# Side-chain replacements in a minibinder against FlgN

The target was the flagellar protein FlgN from Selenomonas: MMNEVVKLLRTQLMLSTECLEKLQAIKTALKENSAGKGVTEAVQAIEPTLAKLGQLEKLTREFLEQTGKKRLTAYAAGMPDSVERDAVMRLLARIQGLDERLQRELASTQALLKRSKEFVDFHINVMTQTAANDTYAPPGAPEVENRRGIKMFDANV

The starting binder was a minibinder of 63 residues: MKYLRAVLTAARAYANVQGIDEAYNESGDEEEDEELPEAYVEAARVFGRQFEVFEEERKAEAQ

Predicted structure:
Amino acid sequence: MMNEVVKLLRTQLMLSTECLEKLQAIKTALKENSAGKGVTEAVQAIEPTLAKLGQLEKLTREFLEQTGKKRLTAYAAGMPDSVERDAVMRLLARIQGLDERLQRELASTQALLKRSKEFVDFHINVMTQTAANDTYAPPGAPEVENRRGIKMFDANV
Amino acid sequence: MKYLRAVLTAARAYANVQGIDEAYNESGDEEEDEELPEAYVEAARVFGRQFEVFEEERKAEAQ
Repeated sequence: MMNEVVKLLRTQLMLSTECLEKLQAIKTALKENSAGKGVTEAVQAIEPTLAKLGQLEKLTREFLEQTGKKRLTAYAAGMPDSVERDAVMRLLARIQGLDERLQRELASTQALLKRSKEFVDFHINVMTQTAANDTYAPPGAPEVENRRGIKMFDANV
Repeated sequence: MKYLRAVLTAARAYANVQGIDEAYNESGDEEEDEELPEAYVEAARVFGRQFEVFEEERKAEAQ
């Protein structure tokens, strides 16, 4: 039981570290305006890590059910003073620090993706607006706009 | 976990948009080629939907 909680926490620390590194790689790929292949590869690289974290979450939940505790922090608080308790507390603190870093990296990645979405939206708007400008029509002539935009959208649709 | 997956899904969708644009340019076709705008617009719509899912998961995480 004691040995089991340390194994869970060491695995969590390892996978969380790996997750953070791979998320940082995704962020770097987005910043460098890498080819879509670079971002795809970085996203693919993190998927095995997420699968392992999902499995670990199940194992941790099963462990906590056996103890009646809701969280590993509550389990650790109930441990008698020992070298083992000290080790568990240190692992929990390191995992918390990694989680805080991960949350900051996710927020930064969201900001990059928001800018990317704004660029894609702008690009689409310019393409559509360019077609409309080439075929400027008097008020009440949507057919001309539709034909030029439709030809672009027909190729798109 | 859900928030992280939503971020990755949105990032993958963006990469698809960029991949379509890059593949088309490498083929040597002109920008006026109708197939590029269609594929690009569809990928952009997928990215937009995944970004909205991402925003929803962010709000849920804050709850």

The site was a largely helical surface. The binder's first helix lay along a nonpolar stretch that included target Val39, Val43, Leu50 and Leu106. Its second helix followed target Gln110, Leu113, Lys117, Val120 and Ile124. All structures and outcomes here were computed rather than measured, so experiments might show different effects on binding.

## 1. Arg12Leu and Pro37Phe

With Arg12Leu in the first helix and Pro37Phe in the second, the design was predicted to bind better than the start and became the baseline, the best design so far. Arg12 had rested against target Val43, whereas leucine met both Val43 and Thr40. Phenylalanine packed against target Met127, which proline had only grazed. Fuller packing, removal of a charge and removal of a helix-straining proline could each have helped, but the pairing left the credit unassigned.

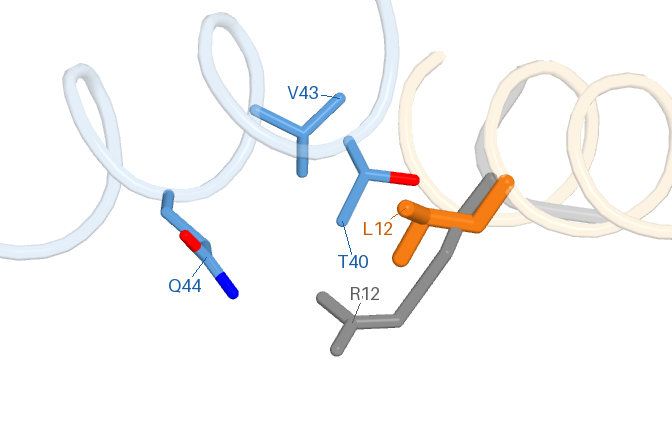
Arg12Leu, with the old side chain in gray, the new one in orange, and target Thr40, Val43 and Gln44 in blue. Only one of the repeated predictions is pictured each time, with dashes for its possible hydrogen bonds; the text goes by what most predictions agree on, which may be fewer bonds.

## 2. Ala15Tyr and Glu55Gln

Together, Ala15Tyr and Glu55Gln were expected to reduce affinity, and neither was kept. In the first helix, Ala15 had fitted against target Gly36 and Val39; tyrosine met Ala35 and Gly36 but lost Val39. In the second, glutamine gave up the hydrogen bond from Glu55 to target Gln110. The cost may have come from a ring too bulky for its place, the missing bond, or both.

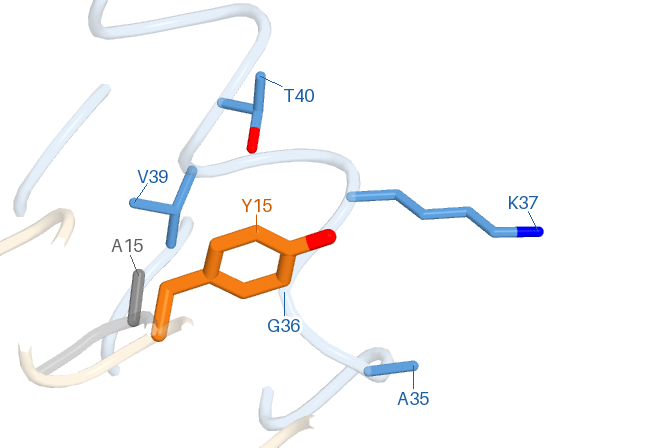
Ala15Tyr beside target Ala35, Gly36 and Val39.

## 3. Ala44Met

Ala44Met, in the second helix, was predicted to bind worse than the baseline, so alanine stayed. Alanine had touched only target Ile124, while methionine also reached Val120, His123 and Met127. However, binder Tyr40 lost its hydrogen bond to target His123 and its contact with Ile124, and binder Val17 left target Val120. The longer side chain probably crowded its neighbours.

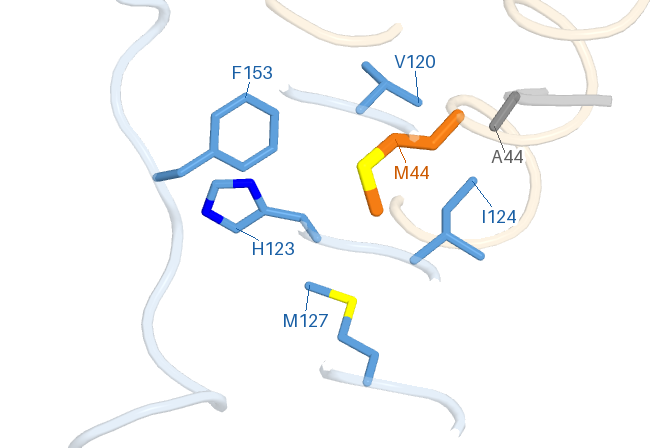
Ala44Met among target Val120, His123, Ile124 and Met127.

## 4. Leu12Phe and Val41Trp

Reduced affinity was expected from Leu12Phe with Val41Trp, and the baseline stood. Phenylalanine met the same target residues as leucine, Thr40 and Val43. In the second helix, tryptophan retained valine's contact with target Ile124 and added Met127. Some contacts formed elsewhere, but binder Leu8, Val17 and Gln18 lost others, suggesting that one or both large rings disturbed the seating of the first helix.

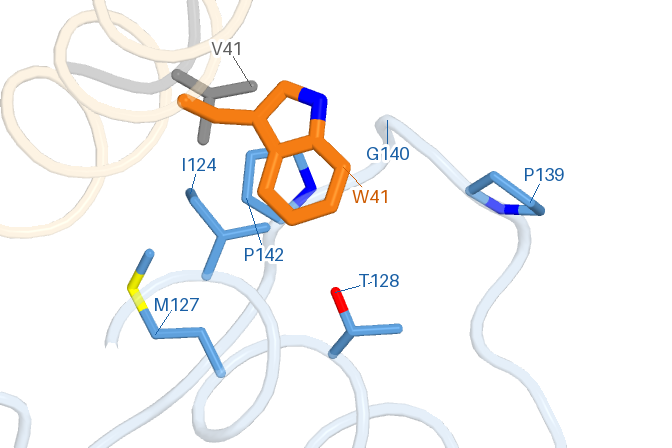
Val41Trp near target Ile124, Met127 and Thr128.

## 5. Asp33Arg

Asp33Arg was expected to enhance affinity and was carried forward. Neither side chain made a lasting contact with the target from this second-helix position, although the distant binder Leu4 gained one with target Leu106. The local contacts did not explain the result. Reversing the charge may have eased repulsion within a very acidic stretch of the binder.

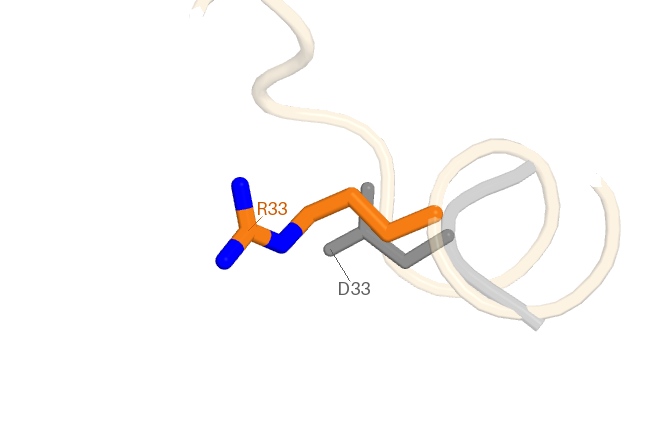
Asp33Arg, with no target residue near enough to be drawn.

## 6. Phe54Ala

The design carrying Phe54Ala was predicted to bind better and became the new baseline. The phenylalanine ring, on the second helix, had leaned on target Gln110; with alanine there, the backbone formed a hydrogen bond to that glutamine. Binder Val41 meanwhile lost contact with target Ile124. Removing a bulky nonpolar group plausibly let the polar Gln110 approach the binder's main chain.

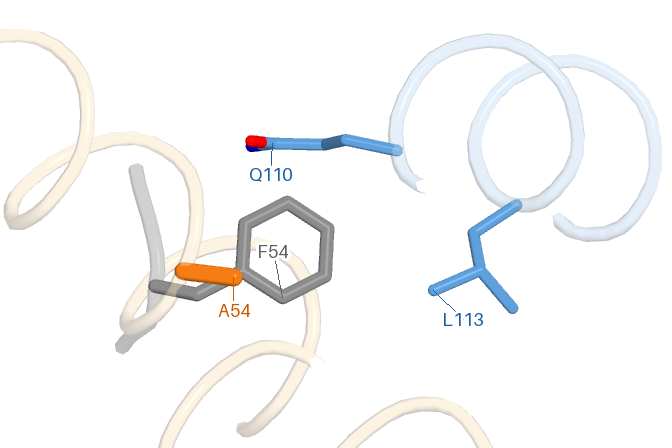
Phe54Ala facing target Gln110 and Leu113.

## 7. Leu8Trp

Leu8Trp left predicted affinity about the same and was not adopted. Leucine, in the first helix, had contacted target Val43 and Ile46. Tryptophan added target Glu47 and Leu50, along with a hydrogen bond to the backbone of Val43. The binder also shifted, gaining contacts with target Cys19 and Leu113 while losing others, including the salt bridge from its Arg5 to target Glu47. Gains and losses appeared to cancel.

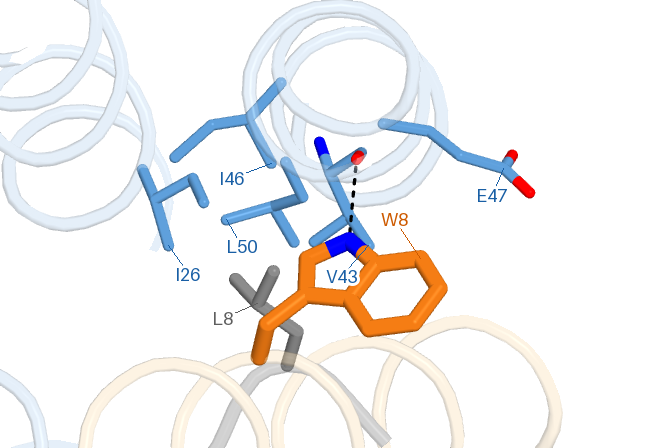
Leu8Trp among target Val43, Ile46, Glu47 and Leu50.

## 8. Leu12Gln

With Leu12Gln, the design was predicted to bind about as well as the baseline, which kept leucine. Leucine had covered target Thr40 and Val43. Glutamine let go of Val43 but stayed against Thr40 and formed a hydrogen bond with it. Threonine offers both a methyl and a hydroxyl group, which may be why either kind of partner served.

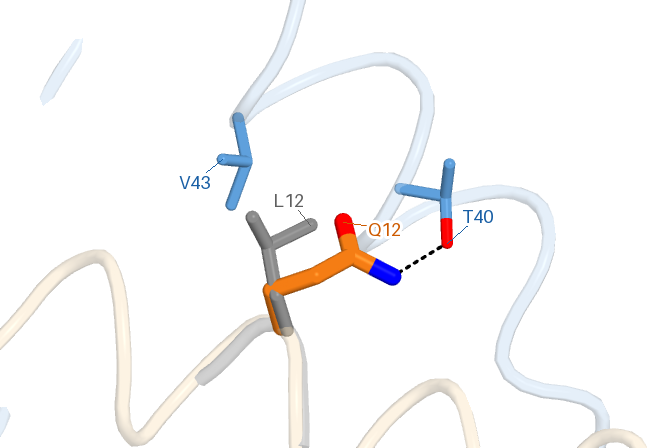
Leu12Gln beside target Thr40 and Val43.

## 9. Phe37Leu

No clear change in affinity was expected from Phe37Leu, and phenylalanine remained. Both side chains lay against target Met127, although binder Tyr14 lost contact with target Val120 in the new design. The flexible, nonpolar methionine seemed to accept an aliphatic partner as readily as an aromatic one.

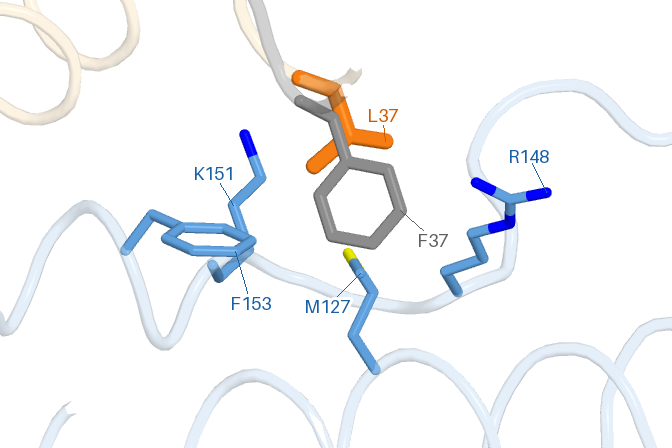
Phe37Leu near target Met127, Arg148 and Phe153.

## 10. Glu30Asp

Glu30Asp made little difference to predicted binding and was set aside. Early in the second helix, glutamate had only brushed target Phe153 and Asp154, and the shorter aspartate had no regular partner. Binder Val41 regained target Ile124. A replacement that preserved the charge at the fringe of the interface probably had little to alter.

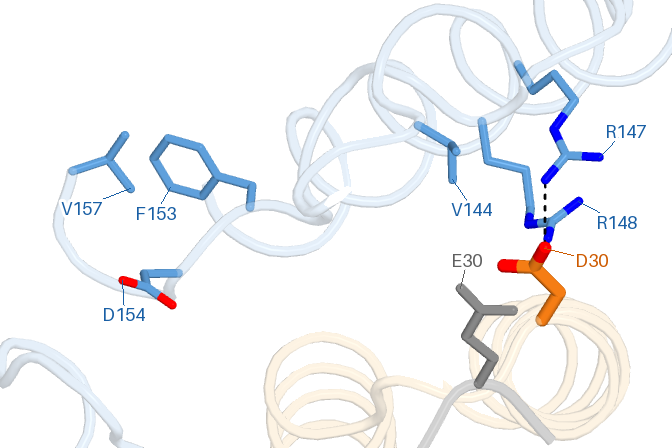
Glu30Asp with target Arg147, Phe153 and Asp154.

## 11. Met1Trp

Met1Trp was expected to reduce affinity, so the baseline was retained. In the loop at the binder's amino terminus, methionine had lightly touched target Leu50, Leu53 and Glu57. Tryptophan settled against target Leu102 instead, while binder Gln18 and Tyr40 gained contacts elsewhere. These changes did not account for the decline, though the large, rigid ring may have been awkward to accommodate.

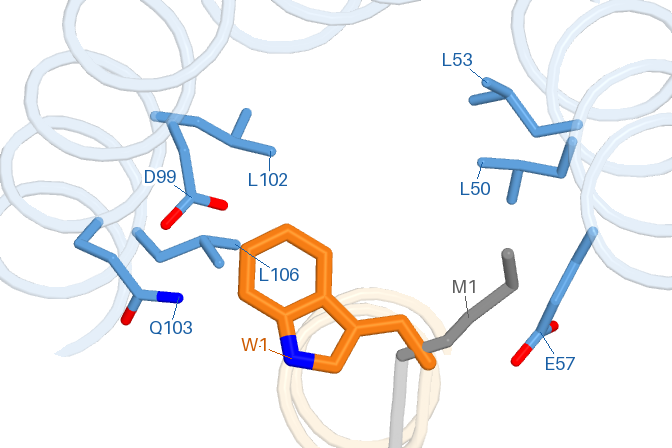
Met1Trp among target Leu50, Leu53, Glu57 and Leu102.

## 12. Glu22Val

Predicted binding held roughly steady with Glu22Val, which was not carried forward. Glutamate and valine both rested on target Ala35 from the first helix. Binder Gln18 gained target Gly36, while binder Leu8 lost target Ile46. Contact with a small alanine apparently depended little on whether this side chain was charged.

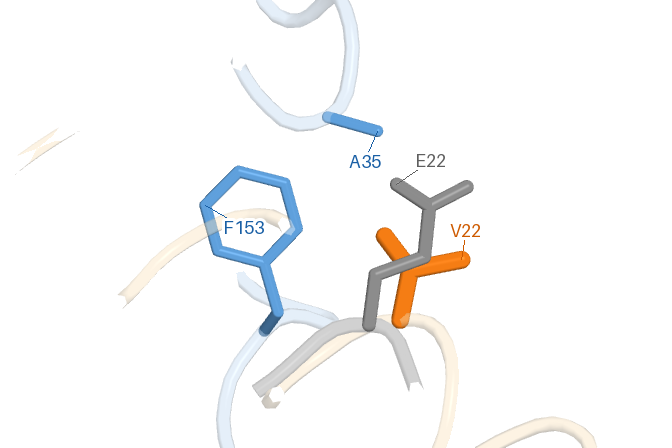
Glu22Val beside target Ala35 and Phe153.

## 13. Met1Asn

The Met1Asn design was predicted to bind much like the baseline, and methionine stayed. Its faint contacts with target Leu50, Leu53 and Glu57 gave way to an equally faint one with Gln103. Binder Tyr14 and Tyr40 lost target Val120 without evident cost. Taken with Met1Trp, this suggested that the terminus contributed little, yet did not tolerate every side chain.

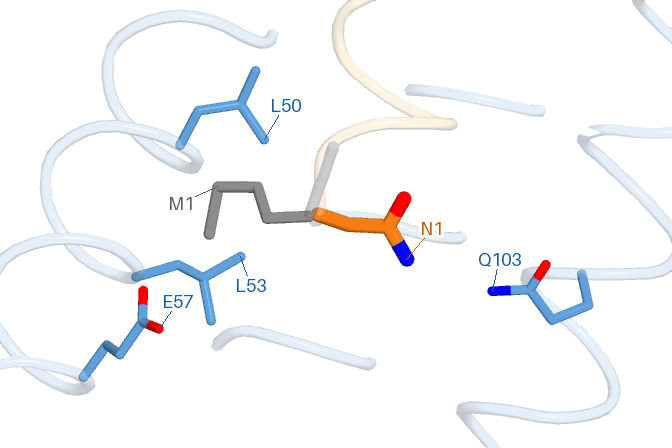
Met1Asn near target Leu50, Leu53, Glu57 and Gln103.

## 14. Phe51Leu

Enhanced affinity was expected from Phe51Leu, and it joined the baseline. In the second helix, leucine kept phenylalanine's contacts with target Leu113, Lys114 and Lys117, the lysines offering nonpolar stems beneath their charged tips. Binder Ala11 and Tyr14 now reached target Leu113, although Tyr14 left target Val120, and binder Val41 met target Ile124. The smaller side chain may have allowed both helices to close around Leu113.

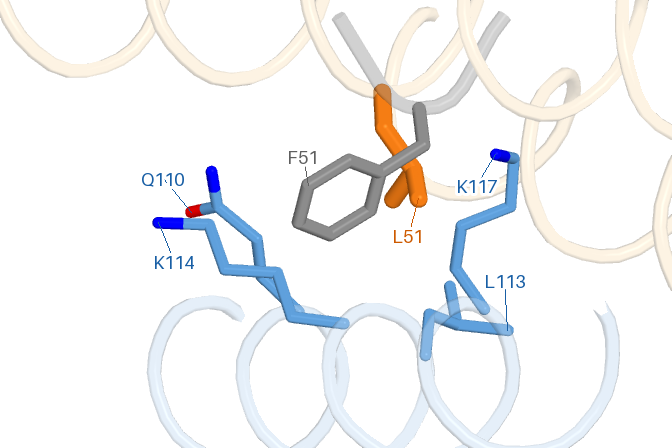
Phe51Leu facing target Leu113, Lys114 and Lys117.

## 15. Arg33Pro and Phe37Pro

Combining Arg33Pro with Phe37Pro gave a design predicted to bind worse, and both were dropped. Pro33 skimmed target Arg147, where arginine had lacked a lasting partner. Pro37 lost phenylalanine's contact with target Met127, and binder Tyr24 lost that methionine too. Proline cannot donate a backbone hydrogen bond, so a weakened second helix, an uncovered Met127, or both could have been responsible.

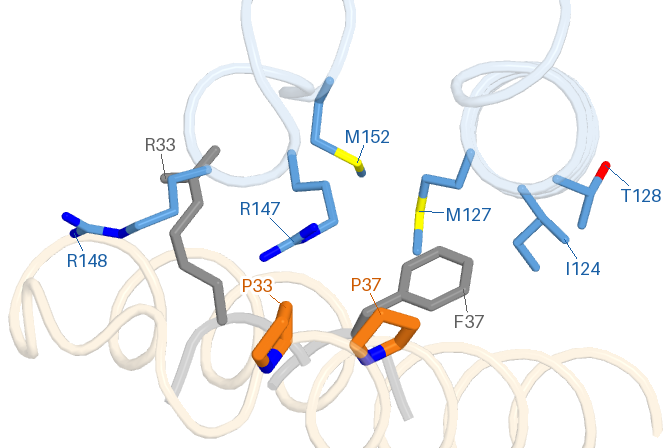
Arg33Pro and Phe37Pro with target Ile124, Met127 and Arg147.

## 16. Arg5Ile and Tyr40Val

Arg5Ile and Tyr40Val together were expected to leave affinity about unchanged, and neither was adopted. In the first helix, isoleucine gave up arginine's salt bridge to target Glu47 and its contact with Leu50. In the second, Tyr40 had packed against target Val120 and Ile124, whereas valine only grazed Ile124 and Met152. New contacts from binder Tyr14, Val17 and Gln18 to target Phe153 may have compensated.

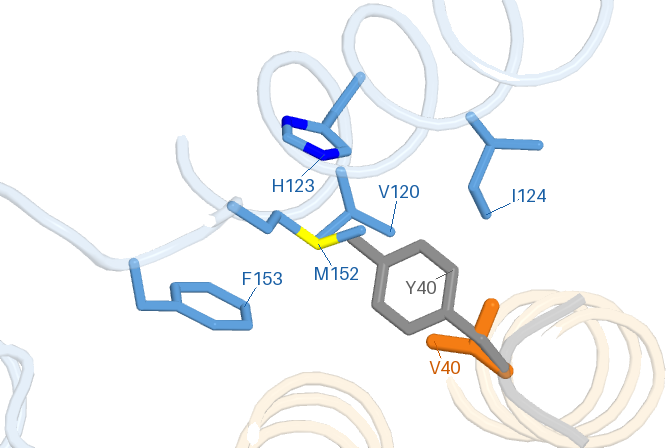
Tyr40Val near target Val120, Ile124, Met152 and Phe153.

## 17. Asp29Glu and Arg58Tyr

Asp29Glu with Arg58Tyr was predicted to bind about equally well, leaving the baseline in place. Position 29, in the binder's connecting loop, had no persistent target contact with either acid. Late in the second helix, arginine and tyrosine alike scarcely reached target Gln110. Binder Glu61 lost its hydrogen bond to target Gln103, but both replaced positions seemed peripheral.

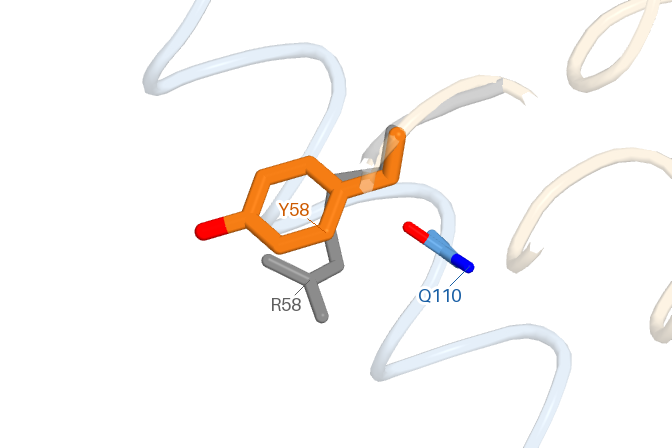
Arg58Tyr beside target Gln110.

## The best design and what FlgN favored

Design 14 ranked highest and was predicted to bind far better than the start. It carried Arg12Leu, Asp33Arg, Pro37Phe, Phe51Leu and Phe54Ala.

Its sequence was: MKYLRAVLTAALAYANVQGIDEAYNESGDEEEREELFEAYVEAARVFGRQLEVAEEERKAEAQ

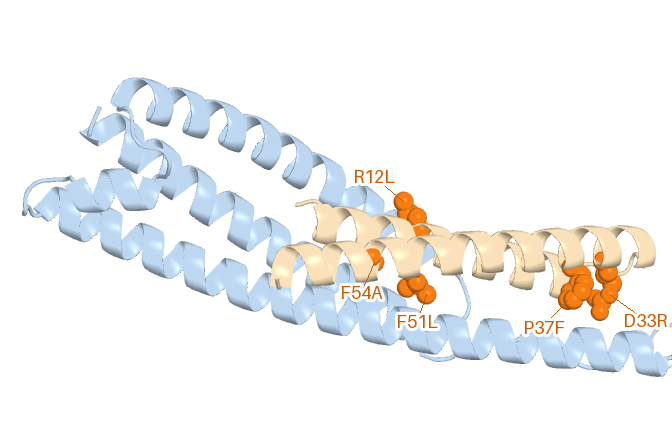
The final complex, with the target in pale blue, the binder in pale orange, and side chains that differ from the start as orange spheres.

The confidently modelled interface was largely nonpolar. Binder Tyr3, Leu4 and Val7 gathered at target Leu106, and binder Ala11, Tyr14, Phe47 and Leu51 surrounded target Leu113. Binder Val17, Tyr40 and Val41 covered the patch formed by target Val120 and Ile124, while binder Tyr24 and Phe37 met target Met127. Salt bridges joined binder Arg5 to target Glu47 and binder Glu55 to target Lys114. Many of these positions were never varied, so their importance was inferred from structure alone.

The predictions favored side chains of fitting size over sheer bulk. On the binder, that meant leucine rather than phenylalanine at 51, alanine at 44 and 54, leucine or glutamine at 12, and phenylalanine or leucine at 37. Arginine was preferred to aspartate at 33 despite having no lasting target contact, while positions 22, 29, 30 and 58 tolerated the replacements tried.

The predictions disfavored methionine at 44 and tryptophan at 1. Less certainly, because the replacements came in pairs, they argued for keeping Ala15 and Glu55, avoiding large rings at 12 and 41, and leaving proline out of the second helix.